The surface that this nanobody covered on its target, a SiaC family regulatory phosphoprotein domain-containing protein from unclassified Bacteroidota, comprised several beta strands, the ends of two helices and the adjoining loops. Every structure and binding outcome described here came from computation, and nothing was measured.

Target sequence: MEKIIINNQSGDTPKITLDKEANVFEICGKSFPENAVEFYSPVIKWINEYAQSPNPETIFTINLDYFNSSSSKKIFEILMKLEQITTTGGNILVKWYYDENDDVMFTRSKDIQDVLDIPIEFIKKTKPK

Starting nanobody: QVQLVESGGGSVQPGESLRLSCQASGRSVSNMAMAWYRQAPGKQRELVARIFRSGRTVYGDSAWGRFTISRDNTRNTVYLQMTSLNVEDTAVYYCNGVPYGDISEDEPPFYWGRGTQVTVSS

Predicted structure:
Amino acid sequence: MEKIIINNQSGDTPKITLDKEANVFEICGKSFPENAVEFYSPVIKWINEYAQSPNPETIFTINLDYFNSSSSKKIFEILMKLEQITTTGGNILVKWYYDENDDVMFTRSKDIQDVLDIPIEFIKKTKPK
Amino acid sequence: QVQLVESGGGSVQPGESLRLSCQASGRSVSNMAMAWYRQAPGKQRELVARIFRSGRTVYGDSAWGRFTISRDNTRNTVYLQMTSLNVEDTAVYYCNGVPYGDISEDEPPFYWGRGTQVTVSS
């Protein structure tokens, strides 16, 4: 299947790499697109197809410094689609990076883990001033 | 560090039962997605059964209706009860664990045991 590479040119949308052959799956940067439905639609379609015949082991990285509420809904939808991998025989881990000092982000990520069976590894980011 | 040790494999005749055990150390089986995979000669490794932190289970097509995965948190052990075994079930069976929650960056994302051989022959 064709890979997706979206580069962050404006700073208001994340960098996205979805490459089955290289086994690379990343969403990084900041996410406050003007139209989250339009921005994420091809990403979600790609993930839905991938989950039907996934690689044996998938590590999906979410490393967002910020995302707005409309992006949050799309991130959750993406995670729901990734959960299908666990039923099609693939092994999956989501790596979720969070800022140590962002209590809201940390709480949100823990709430998502409570609703989904997909394993999520929470990786603390420590930034000096 | 997590270690997974399988046991209970062996040789059986078709129609017989076996129970495999996977004892974990370093992390509770209740805080990992635990699974059994198997690999027959010349075939790709395939999912047999998975049990999530929630207790929900998933079974591979080859195991459905014949195998049961279960978890004993007190003994930190996951089991695979296999019934109605046939020759196609001959494989090395691997225990797998994927941690939830806070994991150090130095830990591997997927933990695997060494495997235990199951041989079904008439």

Residues are numbered sequentially along each chain, without an antibody scheme. At the outset, the binder's CDR2 lay against target Thr86, Thr87 and Asp117, while CDR3 crossed target Ile59, Leu93 and Pro119. Each round was compared with the baseline, the best design up to that point.

The first replacement, A33V in CDR1, was predicted to diminish binding greatly. Binder Ala33 had only grazed target Pro119, and the valine variant could not be placed reliably on the target. The contacts did not explain so large an effect.

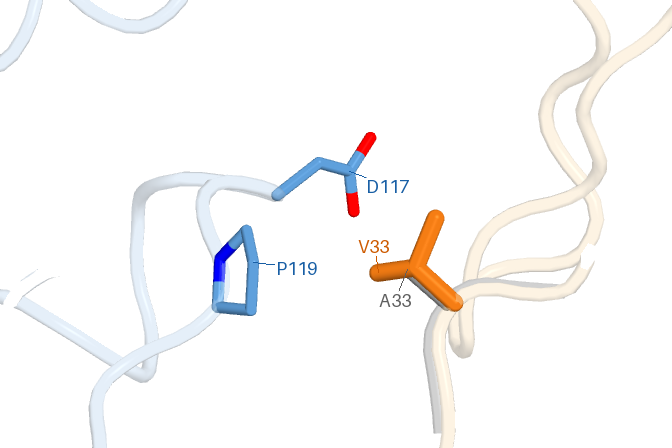
A33V beside target Asp117 and Pro119, with the old side chain gray, the new one orange and target residues blue. Each close-up shows one of several predicted models, with close polar atoms joined by dashes; the text counts only contacts that most of the models share.

Round two combined R50H, D102E and F110R, and computed binding went down sharply. Binder Arg50 had hydrogen-bonded to target Asn91 and the backbone of Thr86 and Gly90, Phe110 had covered a patch including target Ile59 and Leu93, and Asp102 had made little contact. No dependable complex emerged, and the loss could not be assigned to any one replacement.

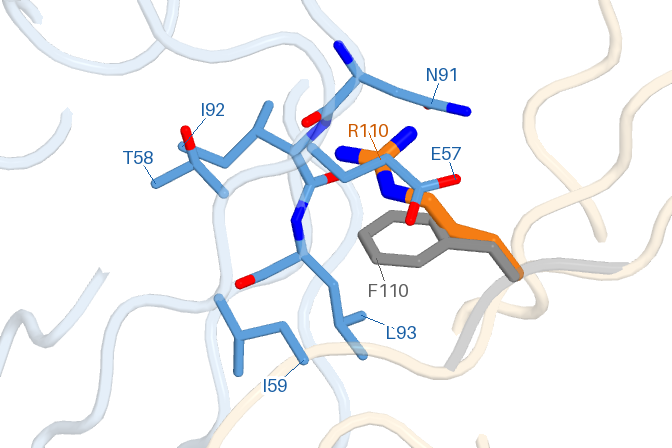
F110R, overlaid on the baseline pose, with target Glu57, Ile59, Asn91 and Leu93.

With Y100L in CDR3, the nanobody was predicted to bind far more weakly. Tyr100 had rested against target Gln113, Asp117 and Pro119 and hydrogen-bonded to the Asp117 backbone. The variant's position was uncertain, but leucine lacks both the flat ring and the hydroxyl, either of which may have mattered.

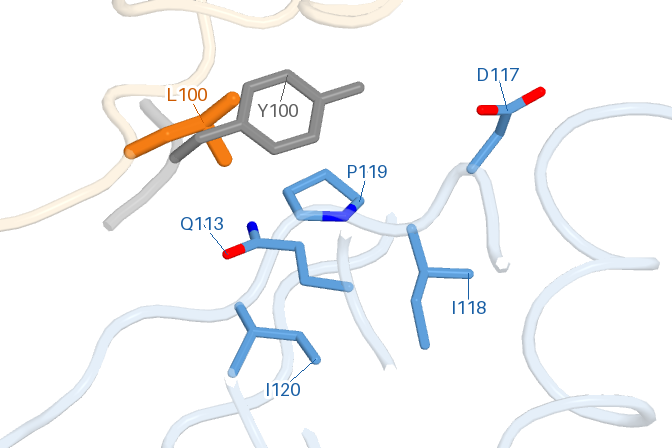
Y100L with target Gln113, Asp117 and Pro119.

F52W in CDR2 was predicted to be strongly deleterious. Phe52 had lain against target Thr86 and Asp117, whereas the tryptophan variant found no convincing fit. The larger indole may have been hard to accommodate between them.

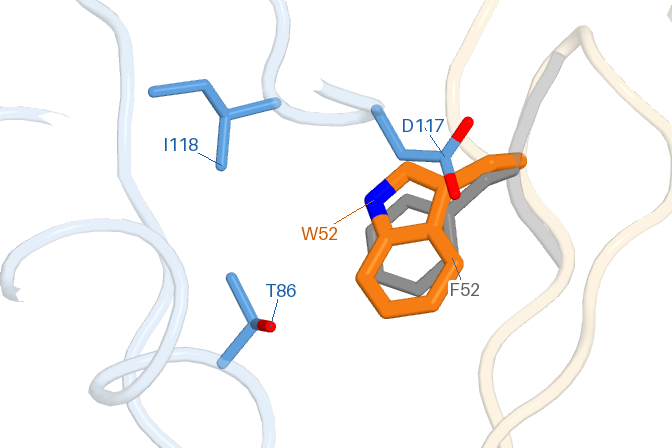
F52W with target Thr86, Asp117 and Ile118.

Round five tested F110L, and computed binding fell steeply. The binder's phenyl ring had spanned target Glu57, Ile59, Asn91, Ile92 and Leu93, and with leucine the binding mode was unresolved. Hydrophobicity alone seemed insufficient on this patch, which may require a broad aromatic face.

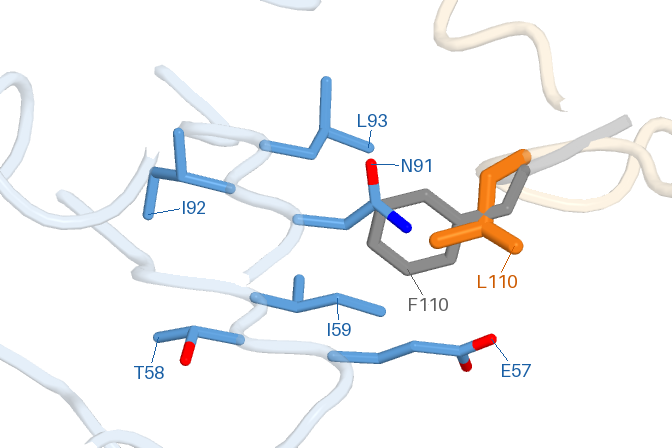
F110L with target Glu57, Ile59, Asn91 and Leu93.

The CDR3 replacement P99F was predicted to weaken binding severely. Pro99 had only brushed target Leu93 and Pro119, yet the variant gave no trustworthy complex. Because proline restricts the backbone, its role may have been to shape the loop.

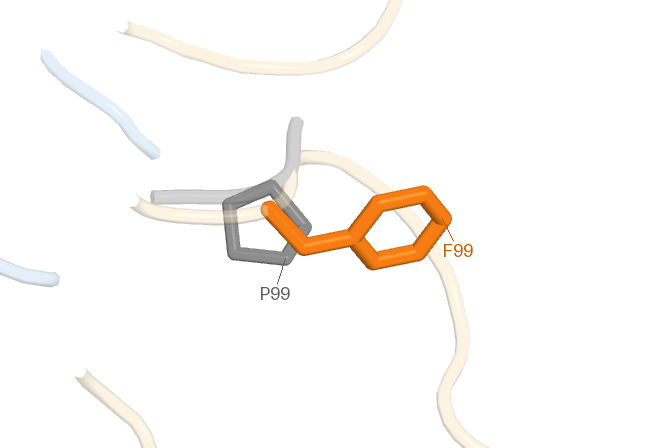
P99F, with no target residue near enough to be drawn.

In round seven, V58K in CDR2 sent computed binding far down. Val58 had nestled against target Thr87 at a helix end. The variant could not be positioned with confidence, and a long, charged lysine was perhaps a poor substitute in this compact contact.

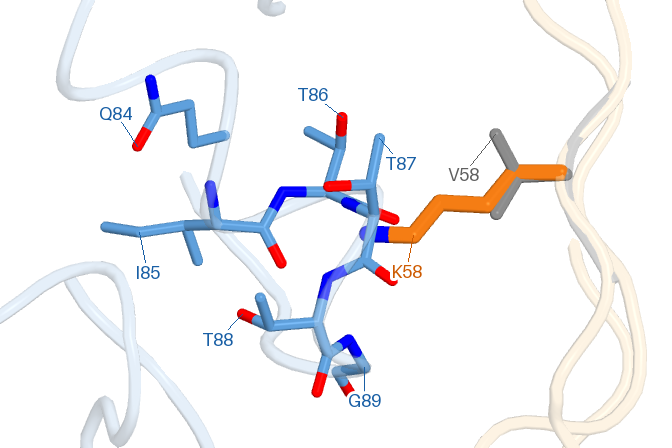
V58K, overlaid on the baseline pose, with target Thr86, Thr87 and Gly89.

S54R, also in CDR2, was predicted to boost binding greatly. Ser54 had hydrogen-bonded to target Asp117. Arginine formed a salt bridge with that residue, lay along Val115 and Leu116, and hydrogen-bonded to the Val115 backbone. Length and positive charge plausibly suited this acidic helix end with its exposed carbonyls. The variant became the baseline.

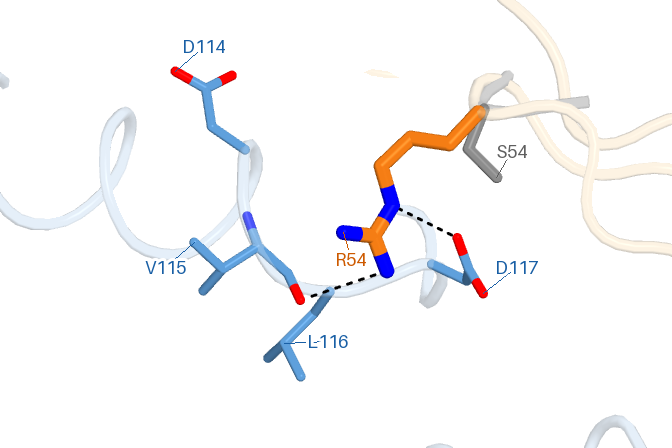
S54R with target Asp114, Val115, Leu116 and Asp117.

Round nine introduced V98Q in CDR3, which was predicted to be highly deleterious. Val98 had touched target Leu93 and Pro119, but glutamine kept only Pro119. Hydrogen bonds from binder Arg50 to the target Thr86 backbone and from binder Asn96 to target Asn91 also disappeared. A polar amide on this nonpolar patch apparently unsettled the wider interface.

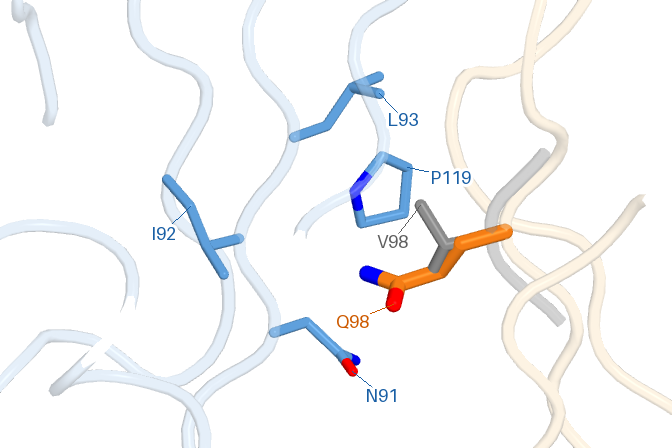
V98Q with target Asn91, Leu93 and Pro119.

R53Q in CDR2 was predicted to be neutral. Arg53 had originally formed a salt bridge with target Asp114, but in this baseline it only skimmed Gln113 and Asp114. Glutamine made no persistent contact, so there was probably little to lose. Arg53 was retained.

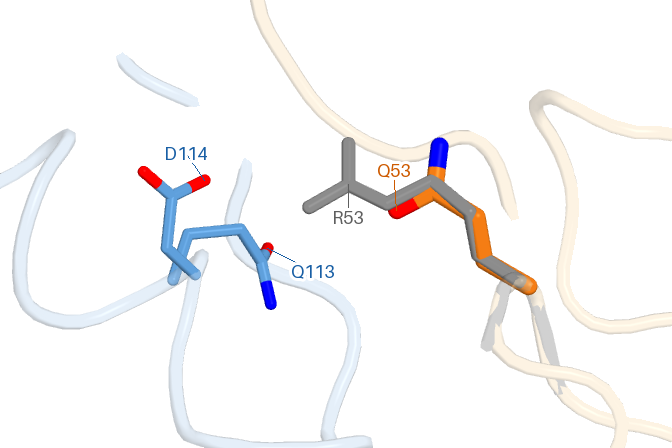
R53Q with target Gln113 and Asp114.

The nanobody carrying N96F in CDR3 was predicted to bind much more weakly. Phenylalanine still touched target Asn91 but could not reproduce the asparagine's hydrogen bond. Binder Arg54 also lost its hold on target Val115, and binder Tyr100 its bond to the target Asp117 backbone, suggesting that the bulky ring shifted the fit.

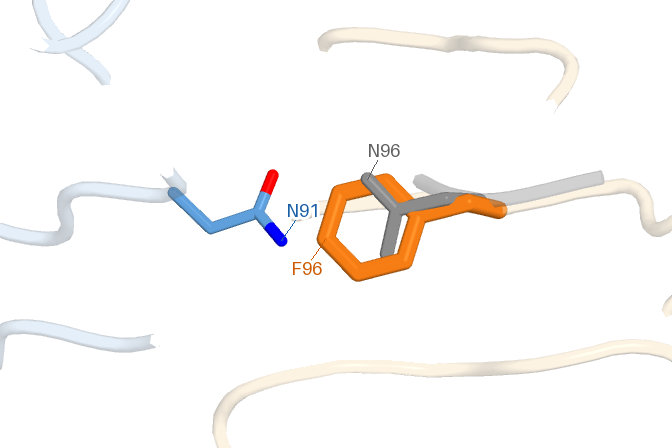
N96F with target Asn91.

In round twelve, R54K left computed binding about the same. Lysine hydrogen-bonded to the backbone of target Asp114 in place of arginine's contacts, and binder Ala33 settled against target Pro119. The salt bridge from position 54 thus seemed dispensable when a long cationic side chain still reached the helix end. The baseline kept arginine.

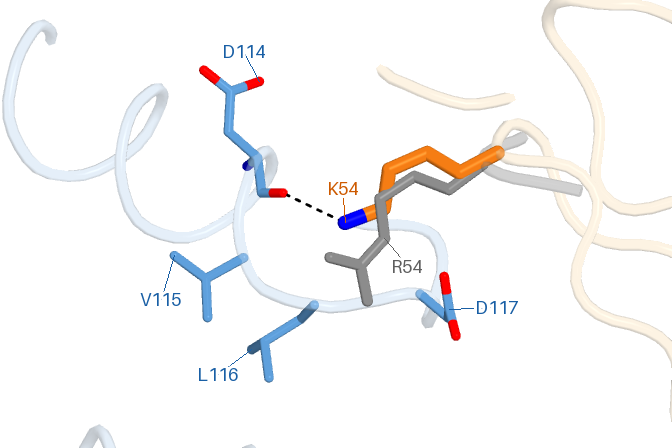
R54K with target Asp114, Val115, Leu116 and Asp117.

D102V in CDR3 was predicted to be beneficial. Asp102 had lacked a stable partner, whereas valine met target Tyr98. Binder Gly101 and Ile103 gained backbone hydrogen bonds with the backbone of target Phe122, and binder Ala33 closed onto target Pro119. Better pairing with the target strand probably outweighed the loss of hydrogen bonds to target Gly89 and Asn91 and of contact with Ile92. Val102 joined the baseline.

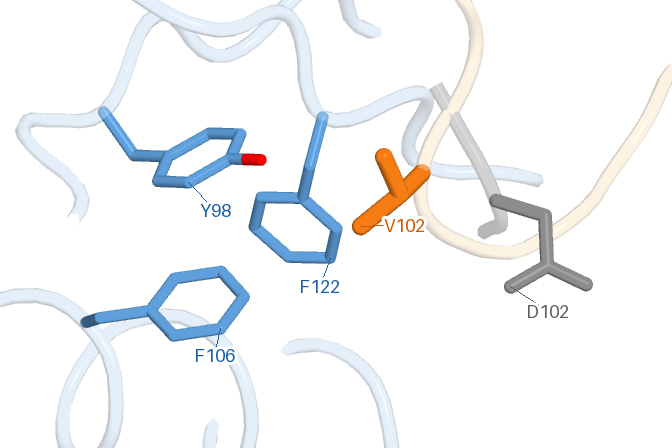
D102V with target Tyr98, Phe106 and Phe122.

Round fourteen brought together A33V, E105D and P109G, and computed binding went up. Binder Val33 kept alanine's contact with target Pro119. Asp105 hydrogen-bonded to target Tyr97 and leaned on Ile123, which glutamate had scarcely reached. Gly109 gave up proline's packing against target Ile59 and Leu93, while binder Phe110 regained target Ile92. All three replacements were carried forward, though none could be credited individually. Since A33V alone had been strongly unfavorable, its effect appeared to depend on the surrounding sequence.

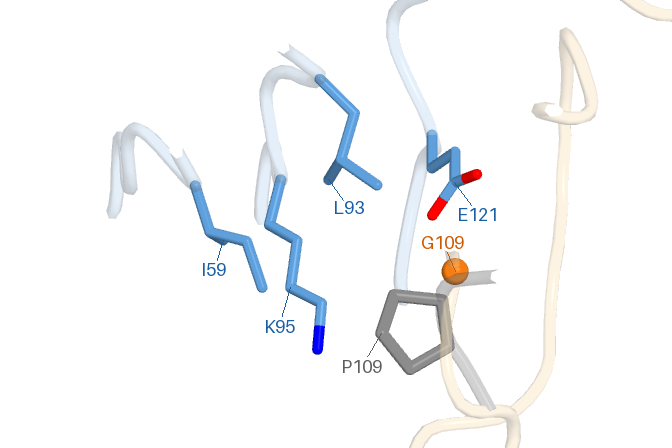
P109G with target Ile59, Leu93, Lys95 and Glu121.

V102L was predicted to diminish binding. In this baseline, Val102 made only glancing contact with target Tyr98, Phe106 and Phe122. Leucine pressed against Tyr98 and Phe106, but packing was lost between binder Ile103 and target Ile123, and between binder Arg54 and target Val115. Extra bulk may have improved local contact at the expense of the overall fit, and valine stayed.

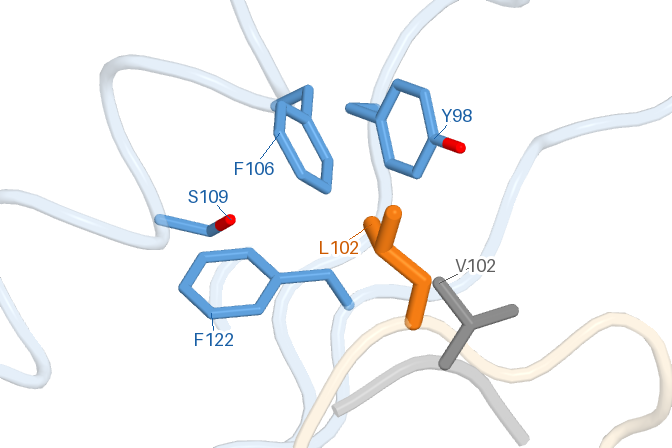
V102L with target Tyr98, Phe106, Ser109 and Phe122.

The best design carried A33V, S54R, D102V, E105D and P109G, and was predicted to bind far more tightly than the starting nanobody.

Final nanobody: QVQLVESGGGSVQPGESLRLSCQASGRSVSNMVMAWYRQAPGKQRELVARIFRRGRTVYGDSAWGRFTISRDNTRNTVYLQMTSLNVEDTAVYYCNGVPYGVISDDEPGFYWGRGTQVTVSS

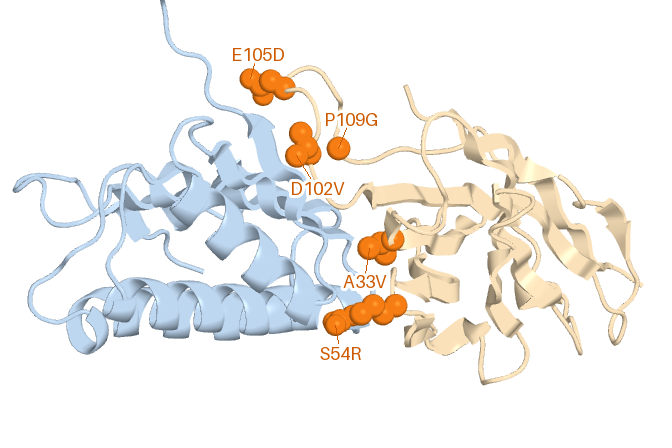
The final complex, with the target pale blue, the binder pale orange and side chains that differ from the start as orange spheres.

The predictions favored a binder with aromatic Phe52, Tyr100 and Phe110, compact nonpolar Val58 and Val98, and a hydrogen-bonding Asn96 opposite target Asn91. They preferred arginine or lysine at binder position 54, reaching the helix end beside target Asp117, and a modest hydrophobic residue at 102, flanked by backbone pairing with target Phe122. Binder Val33, Asp105 and Gly109 were supported only as a set. The predictions argued against replacing Pro99 with a bulky ring, trading the aromatics at 100 or 110 for leucine, putting long polar side chains at 58 or 98, and adding bulk at 52, at 96 or beyond valine at 102.